Scientist: The surface this antibody Fv covers on Heligmosomoides polygyrus C-type lectin-1 combines a charged helix, aromatic side chains on strands, and largely polar loops.

The target sequence is: MMHGTLTAVVVIVSLLSDLGSGNECWYVFRGHAYKVFENKKVTFDEAEKACKEKYGHLASIHSKEENDFIYGLAKKSLPKVSHDDLCWIGLWKSSKGWTWTDGSSVNYTNWAPGEPNNVQNAEYCTQLYNVDTFKSPMNWNDYDCTRKMSGYVCKI

The starting Fv is: VH: QVQLQESGPGLVKPSETLSLTCTVSGFTLNYYYVSWIRQPPGKGLEWIGYINTDGDTNFHSPLKSRVTISVDTSKNQFSLKLSSVTAADTAVYYCAKTFFLPLTPTTLVGVSDYWGQGTLVTVSS VL: DIQMTQSPSSLSASVGDRVTITCRASENIDNALAWYQQKQGKAPKLLLYADGNLFDGVPSRFSGSGSGTDYTLTISSLQPEDFATYFCQHIGRYPYTFGQGTKLEIK

The two are predicted to dock like this:
């Protein structure tokens, strides 16, 4: 089933500091630019640092429509999947509760059933279920911030 | 129920290698950190280092040249080896589960929440 | 390495007293600190960590405060089971050094 008629506006944004040969395409949705980085092995803090170097943050998500857009950008299929094959998003648990790294208010959540569960007092960061055949696609899971995650999503 | 238990010889001769094992149970995750900490009799605690289930380590600098920490994930066992021991290495040795949490989005801190009961190792001829 | 200095090294107090133990870091640690309780012959137990987090199951009479280099553990109304040695630990950057400990004796 298609997720409605919401059409992602694809805009290629070329950053002046990234004049190399790589693909630096960013995708625009409702006034923000997004990019998915894959085939990495980065902890949450490394991913946030990487997004900040590009003048953004790990993605915050404020609506079902934004979540669907980000999922559509990040979605992949894999023959064997673990939680380390997913991607980081910008939600983390501070002393004041769950918080977006970009400082925006937490006005929408999309936790998978039973989440967040803070297994073994070790899960203070958040991943998106971006593999379409694994667990709870499109939902969020709390996860150990020190795991080396395959991907992450930056938002400007 | 998270449980950690240290085991190994209680007596080691000077210049030999101290070898300890920490057996871990009750974790629902296949990925975690174990730290080693020691306490000489009547003295304070000394952090030695940690290892995770992927084999990533960090050590206290003065001990680094003598310390090996390893993991056998098939047995849920973490090992500490300390070479060339002297009487100064006499201590109660602890293993502890360690978890990391963000203090800020870019700063992690590591905390030892569950400790084994400890095992005394005496270095004596 | 960051050095953690506790004071006092020991103290005696009565049940019901308010007790404070201090921990000073050799440089700013931005609340990257944990407190442990160790009873005679037992392993340490976590009490408090980071920005004021009370570990699960620890009584609310235990609290932590401080900033920069100076931190304090407070027991608001001392109980007989609080007889122990208390350690602070820097937990931000390696090595994760401990303070030398403070022995609390109950009269």
């Amino acid at each position: 089933m298609m997720h409605g008629t919401l059409t992602a506006v694809v805009v290629i944004v070329s950053l002046l500091s990234d004049l190399g040969s790589g693909n630096e395409c960013w995708y625009v949705f409702r006034g923000h630019a997004y990019k998915v980085f894959e085939n990495k092995k980065v902890t949450f803090d490394e991913a946030e640092k990487a997004c900040k170097e590009k003048y953004g943050h790990l993605a915050s998500i404020h609506s079902k429509e934004e979540n669907d857009f980000i999922y559509g950008l990040a979605k992949k299929s894999l023959p064997k999947v673990s939680h380390d094959d997913l991607c980081w998003i910008g939600l983390w648990k501070s002393s004041k509760g769950w918080t977006w790294t970009d400082g925006s208010s937490v006005n929408y959540t999309n936790w998978a059933p039973g989440e967040p569960n803070n297994v073994q007092n070790a899960e203070y960061c958040t991943q998106l279920y971006n593999v379409d055949t694994f667990k709870s696609p499109m939902n969020w899971n709390d996860y150990d911030c020190t795991r080396k995650m395959s991907g992450y999503v930056c938002k400007i | 129920q998270v449980q950690l238990q240290e085991s190994g010889p209680g007596l080691v001769k000077p210049s030999e290698t101290l070898s300890l094992t920490c057996t871990v149970s009750g974790f629902t995750l296949n990925y975690y950190y174990v730290s080693w900490i020691r306490q000489p009799p009547g003295k304070g605690l000394e952090w030695i280092g940690y290892i995770n289930t992927d084999g990533d380590t960090n050590f206290h600098s003065p001990l680094k040249s003598r310390v090996t920490i390893s993991v056998d994930t098939s047995k849920n066992q973490f090992s500490l080896k300390l070479s060339s021991v002297t009487a100064a290495d006499t201590a109660v040795y602890y293993c502890a589960k360690t978890f990391f949490l963000p203090l800020t989005p870019t700063t992690l801190v590591g905390v030892s929440d569950y400790w084994g009961q400890g095992t005394l190792v005496t270095v004596s001829s | 390495d960051i050095q953690m200095t506790q004071s006092p090294s020991s103290l005696s107090a009565s049940v019901g007293d308010r007790v404070t133990i201090t921990c000073r870091a050799s440089e700013n640690i931005d609340n990257a600190l944990a407190w442990y309780q160790q009873k005679q012959g037992k392993a340490p137990k976590l009490l408090l960590y980071a920005d004021g987090n009370l570990f699960d199951g620890v009584p609310s009479r235990f609290s932590g405060s401080g900033s920069g280099t100076d931190y304090t553990l407070t027991i608001s109304s001392l109980q007989p089971e609080d007889f122990a040695t208390y350690f602070c630990q820097h937990i931000g950057r390696y090595p994760y050094t401990f303070g030398q400990g403070t022995k609390l004796e109950i009269k």

Numbering is sequential along each chain. H: and L: mark the heavy and light chains, and unprefixed residues are the target's.

Colleague: The structures and binding effects are all model predictions, so experiments might show something different.

Scientist: What does H:T104M/L:F55L do?

Colleague: Predicted binding is much weaker. Originally H:Thr104 in CDR-H3 only grazes Trp92, as L:Phe55 in CDR-L2 does Asn121. The variant cannot be placed reliably on the target, which such faint contacts do not explain.

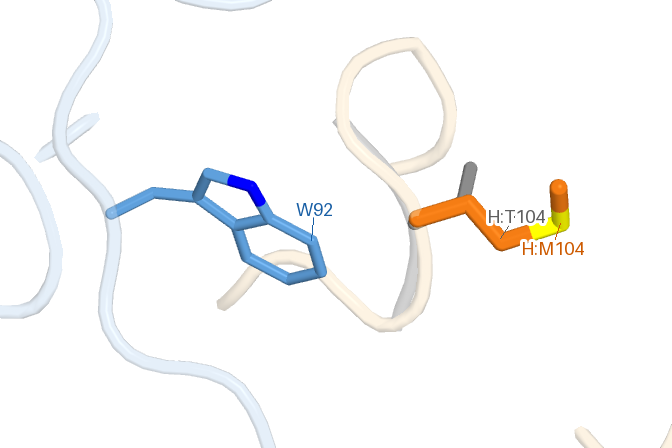
H:T104M beside Trp92, with the old side chain gray, the new one orange and the target blue. In every panel, a dashed line is a polar contact in that particular model; the description keeps to bonds found in a majority of the models.

Scientist: And H:Y33A/H:L101Y/H:T106S?

Colleague: It is a far poorer predicted binder. In the starting design, H:Tyr33 in CDR-H1 hydrogen-bonds to Thr146, while in CDR-H3, H:Leu101 rests on Tyr124 and H:Thr106 on Glu48 and Lys49. With all three changed and no dependable pose, blame cannot be assigned.

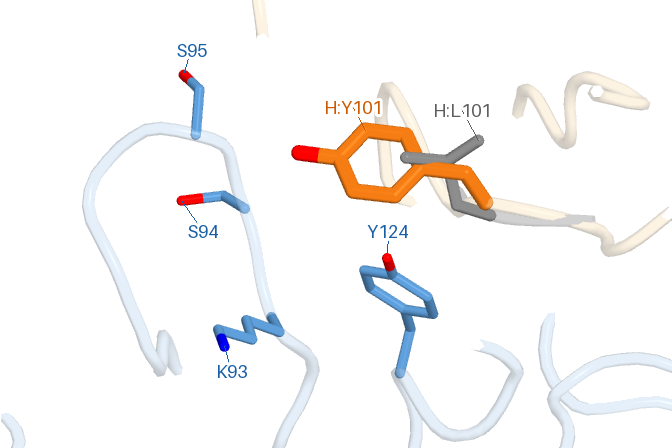
H:L101Y, overlaid on the earlier pose, near Lys93, Ser95 and Tyr124.

Scientist: What about H:Y31F/H:Y33Q/H:P105A?

Colleague: The modelled interface deteriorates sharply, leaving the binding mode uncertain. H:Tyr31, which lies against Asp144 and Arg147, loses its hydroxyl, and H:Tyr33 loses its ring. H:Pro105 sits against Glu48, Trp92 and Thr101, and alanine may loosen a loop that proline stiffens.

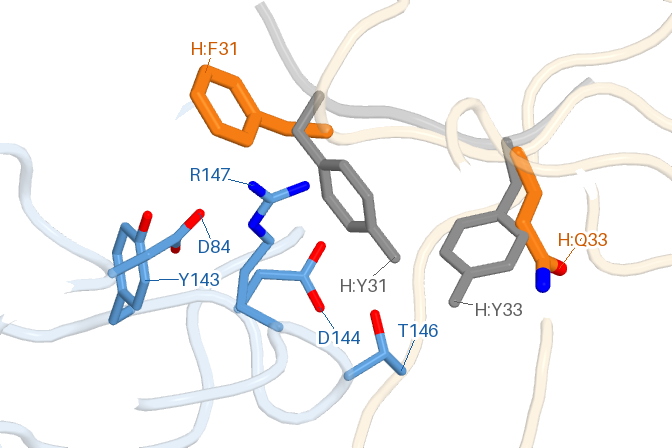
H:Y31F/H:Y33Q, overlaid on the earlier pose, near Asp144, Thr146 and Arg147.

Scientist: How does H:L101M/H:P105L fare?

Colleague: It is expected to be a much weaker binder, with no trustworthy placement. Both replacements are hydrophobic, which suggests that the patch around Tyr124 and Trp92 needs a particular shape as well as nonpolar character.

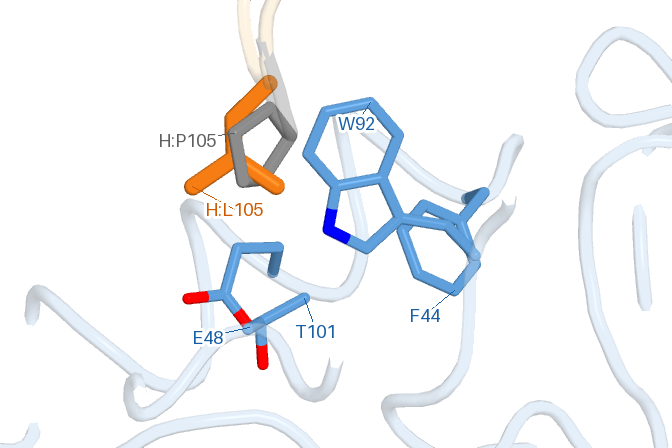
H:P105L with Phe44, Glu48, Trp92 and Thr101.

Scientist: And H:Y33R/H:F99S/H:F100L?

Colleague: That is predicted to diminish binding greatly. It strips out the rings that meet Thr146, along with H:Phe99, which covers Asn121, Ala122 and Tyr124. Lost aromatic packing is a plausible cause, though the new geometry is unresolved.

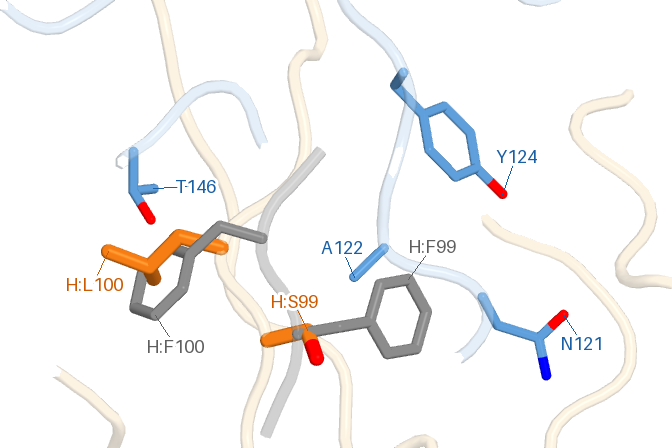
H:F99S/H:F100L with Asn121, Ala122, Tyr124 and Thr146.

Scientist: What happens with H:L29K/L:L54R?

Colleague: Predicted binding is stronger, and this becomes the incumbent. H:Leu29 in CDR-H1 leans on Val119 and Gln120. Lysine keeps the Val119 contact and adds a salt bridge to Glu123, while H:Tyr31 gains a hydrogen bond to Thr146. These polar links may explain the gain. The CDR-L2 position has no lasting contact either way, but could contribute indirectly.

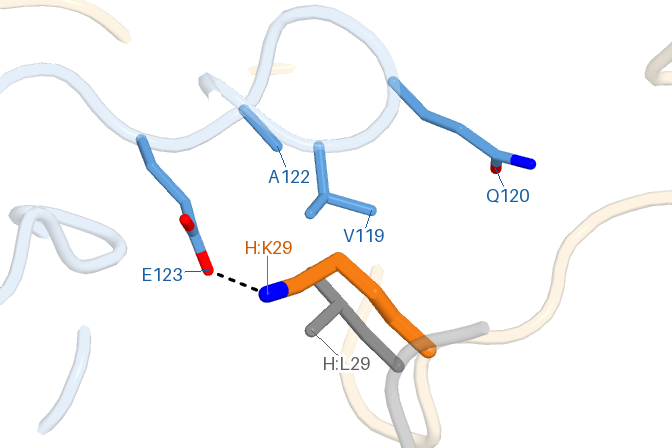
H:L29K with Val119, Gln120 and Glu123.

Scientist: How about H:Y33F/L:P95N?

Colleague: The modelled interface improves, and both mutations are kept. H:Phe33 still presses against Thr146 without the tyrosine's hydrogen bond, so the hydroxyl appears dispensable. Neither L:Pro95 nor L:Asn95 in CDR-L3 consistently reaches the target, and the contacts leave the gain unexplained.

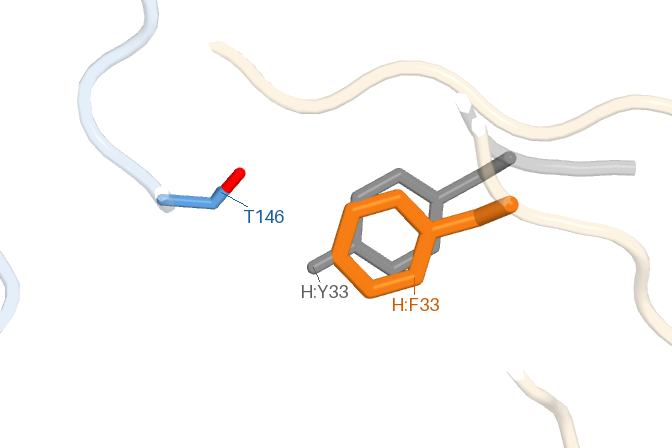
H:Y33F beside Thr146.

Scientist: And H:T28I/H:D54N/L:R93V?

Colleague: It is a much poorer predicted binder than the incumbent. Salt bridges disappear between H:Asp54 in CDR-H2 and Arg147, and between L:Arg93 and Asp45. H:Ile28 trades threonine's faint touch on Gln120 for packing against Val119, and H:Phe99 gains packing too, but this apparently cannot replace the charge pairs.

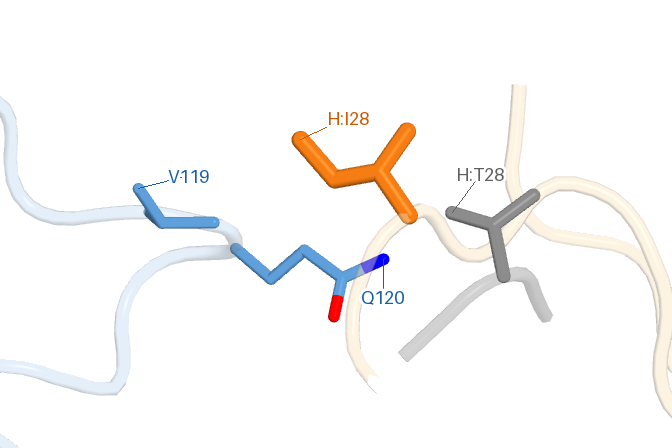
H:T28I with Val119 and Gln120.

Scientist: What does H:F33H/H:T104R/H:P105W give?

Colleague: Predicted binding is far weaker, and no credible pose emerges. The ring against Thr146 becomes polar, while two compact residues near Trp92 become bulky. Crowding at the CDR-H3 tip is one possible reason.

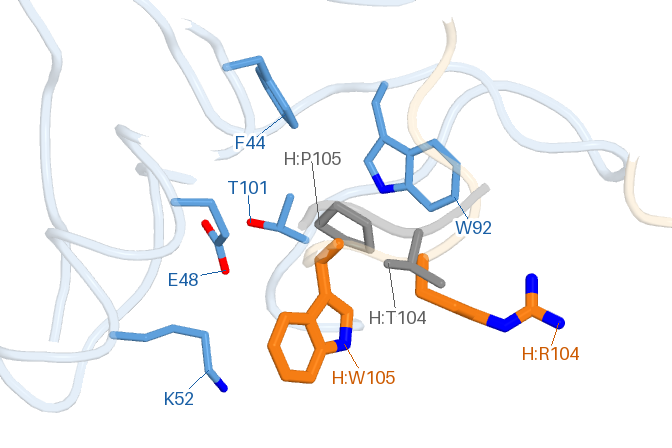
H:T104R/H:P105W with Glu48, Lys52, Trp92 and Thr101.

Scientist: And H:Y31N/H:L101Y/H:P102I?

Colleague: This variant is expected to be a weaker binder. H:Asn31 loses the tyrosine's hydrogen bonds to Thr146 and only skims Asp144 and Arg147. H:Tyr101 leaves Tyr124. H:Ile102 keeps proline's contacts with Trp92 and Cys145 but exchanges Tyr124 for Phe44. New hydrogen bonds from CDR-H1 to Gln120 seem insufficient compensation.

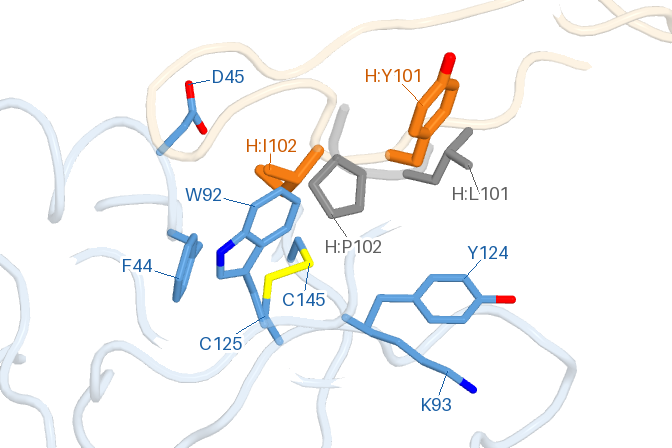
H:L101Y/H:P102I with Phe44, Trp92, Tyr124 and Cys145.

Scientist: What about H:K29S/H:F99H/L:R93F?

Colleague: It is predicted to boost binding and takes over as incumbent. H:Phe99, by now only brushing Asn121, becomes a histidine that hydrogen-bonds to that residue's backbone and rests on Ala122. A polar ring plausibly suits this loop. H:Lys29, which has shifted to bond with the Val119 backbone, gives way to a serine retaining just its Gln120 contact. L:Phe93 exchanges the Asp45 salt bridge for packing on Thr146, and neighbouring L:Tyr94 gains hydrogen bonds to Asp45 and Glu46. Together these seem to outweigh H:Asp54 approaching the like-charged Asp84.

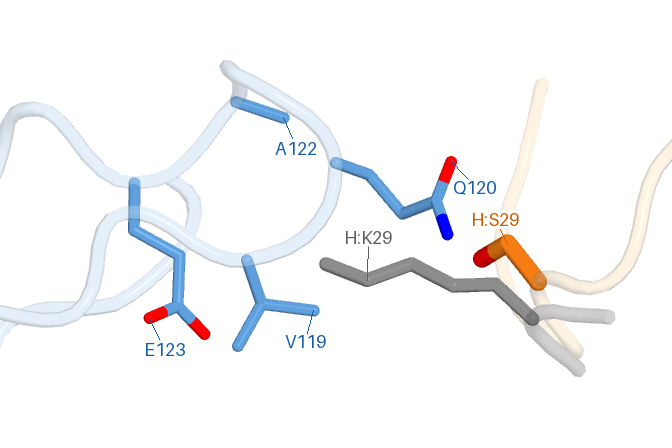
H:K29S with Val119, Gln120 and Glu123.

Scientist: How does H:S29N/H:H99I compare?

Colleague: The modelled interface deteriorates badly. H:Asn29 meets Gln120 as serine does, but H:Ile99 cannot make histidine's hydrogen bond and hardly reaches Asn121 or Ala122. That makes it the likelier culprit, though it is not changed alone.

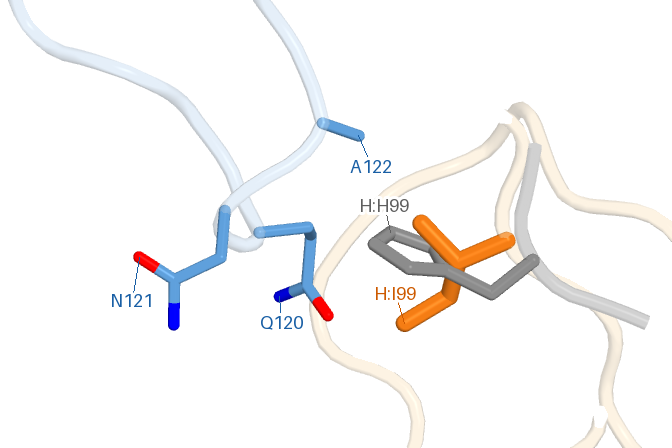
H:H99I with Gln120, Asn121 and Ala122.

Scientist: And H:T28S/H:L108T/L:F93L?

Colleague: Predicted binding is much weaker. H:Ser28 gains a hydrogen bond to Gln120, and H:Thr108 in CDR-H3 bonds to Asp45. However, H:Leu108's packing on Asp45 and Thr146 goes, L:Leu93 falls away from Thr146, and L:Tyr94 loses its bond to Asp45. The new polar contacts appear a poor exchange for covering Thr146.

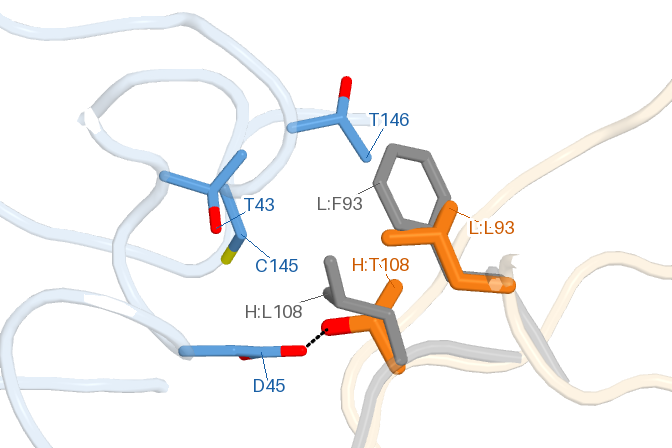
H:L108T/L:F93L with Thr43, Asp45, Cys145 and Thr146.

Scientist: What comes of H:L101G/H:P105Y?

Colleague: It is a far poorer predicted binder, with no reliable position on the target. Glycine removes the side chain that meets Tyr124, and tyrosine puts a large ring where proline fits against Trp92 and Thr101. Either could disturb the shape of CDR-H3.

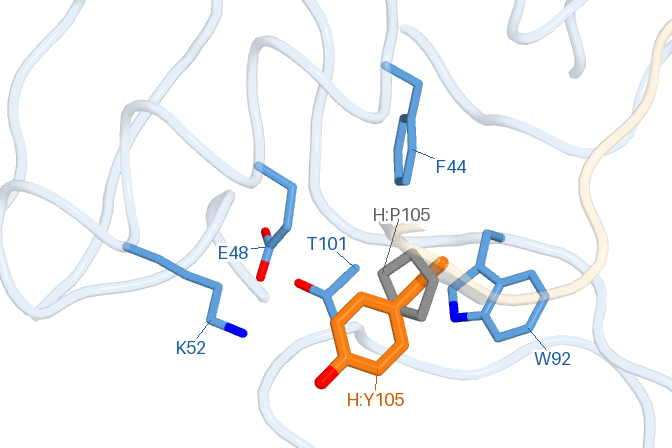
H:P105Y with Phe44, Glu48, Trp92 and Thr101.

Scientist: And H:T106E/H:S112A/L:Y96R?

Colleague: It is expected to be a stronger binder, and all three mutations carry forward. Where H:Thr106 touches Glu48, H:Glu106 lies along Lys49 and Lys52, forming a salt bridge with the latter. A long acidic side chain matches this basic stretch of helix and probably helps. The other two positions make no stable target contact before or after, though indirect effects remain possible.

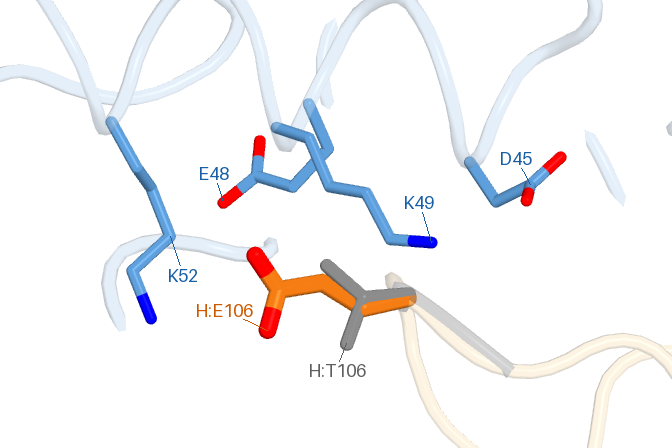
H:T106E with Glu48, Lys49 and Lys52.

Scientist: How about H:S29L/H:L101F/L:F93Q?

Colleague: That is predicted to diminish binding substantially. H:Leu29 loses Gln120, H:Phe101 loses Tyr124, and L:Gln93 merely grazes Asp45, whereas phenylalanine covers Thr43 and Thr146. H:Tyr31 also shifts toward Val119 and Gln120, giving up Thr146 and Arg147, so the damage seems to spread beyond the mutated sites.

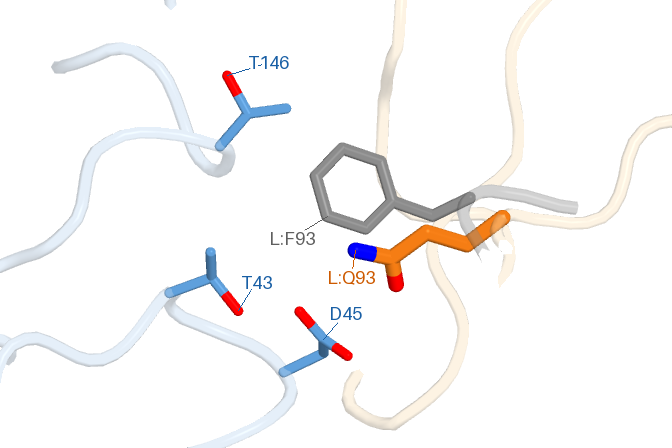
L:F93Q with Thr43, Asp45 and Thr146.

Scientist: What does H:L103G/H:T104I do?

Colleague: Predicted binding is far weaker. Both positions only brush Trp92 before and after, yet H:Pro105 loses Thr101, H:Glu106 loses Lys49, and L:Tyr94 loses its bond to Asp45. The original pair may help hold CDR-H3 in shape.

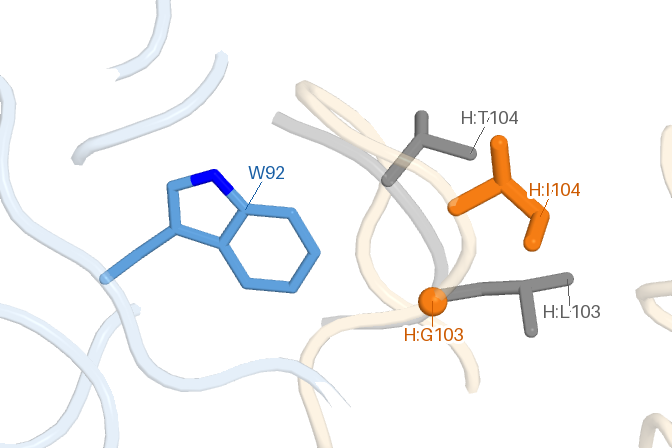
H:L103G/H:T104I beside Trp92.

Scientist: Which design comes out best overall?

Colleague: The incumbent made by H:T106E/H:S112A/L:Y96R, a far better predicted binder than the start, with a confidently modelled interface. Relative to the start, it also carries H:L29S/H:Y33F/H:F99H/L:L54R/L:R93F/L:P95N.

Its sequence is: VH: QVQLQESGPGLVKPSETLSLTCTVSGFTSNYYFVSWIRQPPGKGLEWIGYINTDGDTNFHSPLKSRVTISVDTSKNQFSLKLSSVTAADTAVYYCAKTHFLPLTPETLVGVADYWGQGTLVTVSS VL: DIQMTQSPSSLSASVGDRVTITCRASENIDNALAWYQQKQGKAPKLLLYADGNRFDGVPSRFSGSGSGTDYTLTISSLQPEDFATYFCQHIGFYNRTFGQGTKLEIK

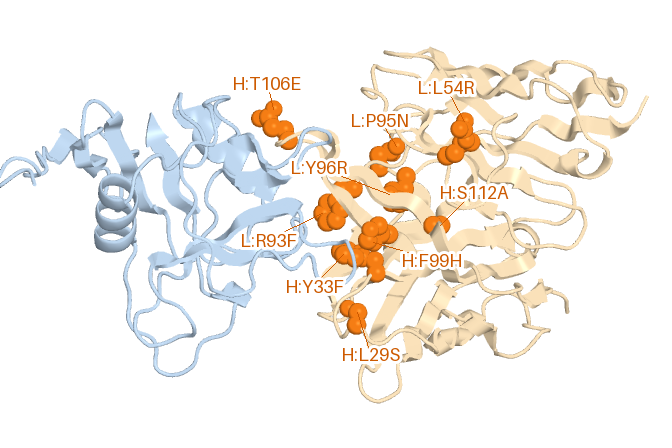
The final complex, with the target pale blue, the binder pale orange and side chains that differ from the start as orange spheres.

Scientist: So what does this target want from a binder?

Colleague: The predictions favor a closely fitted CDR-H3, with H:Leu101, H:Pro102 and H:Pro105 over Tyr124 and Trp92. They favor surrounding Thr146 with aromatic or nonpolar side chains: H:Tyr31, which also hydrogen-bonds to it, H:Phe33, H:Phe100, H:Leu108 and L:Phe93. Around these, they favor matched polar partners: H:Asp54 for Arg147, H:Glu106 for Lys52, H:His99 for the Asn121 backbone, and L:Tyr94 for Asp45 and Glu46.

They disfavor replacing H:Leu101 or H:Pro105, altering the residues between them, and trading the packing on Thr146 for hydrogen bonds elsewhere. Because every variant combines mutations, each preference at a single position remains an inference.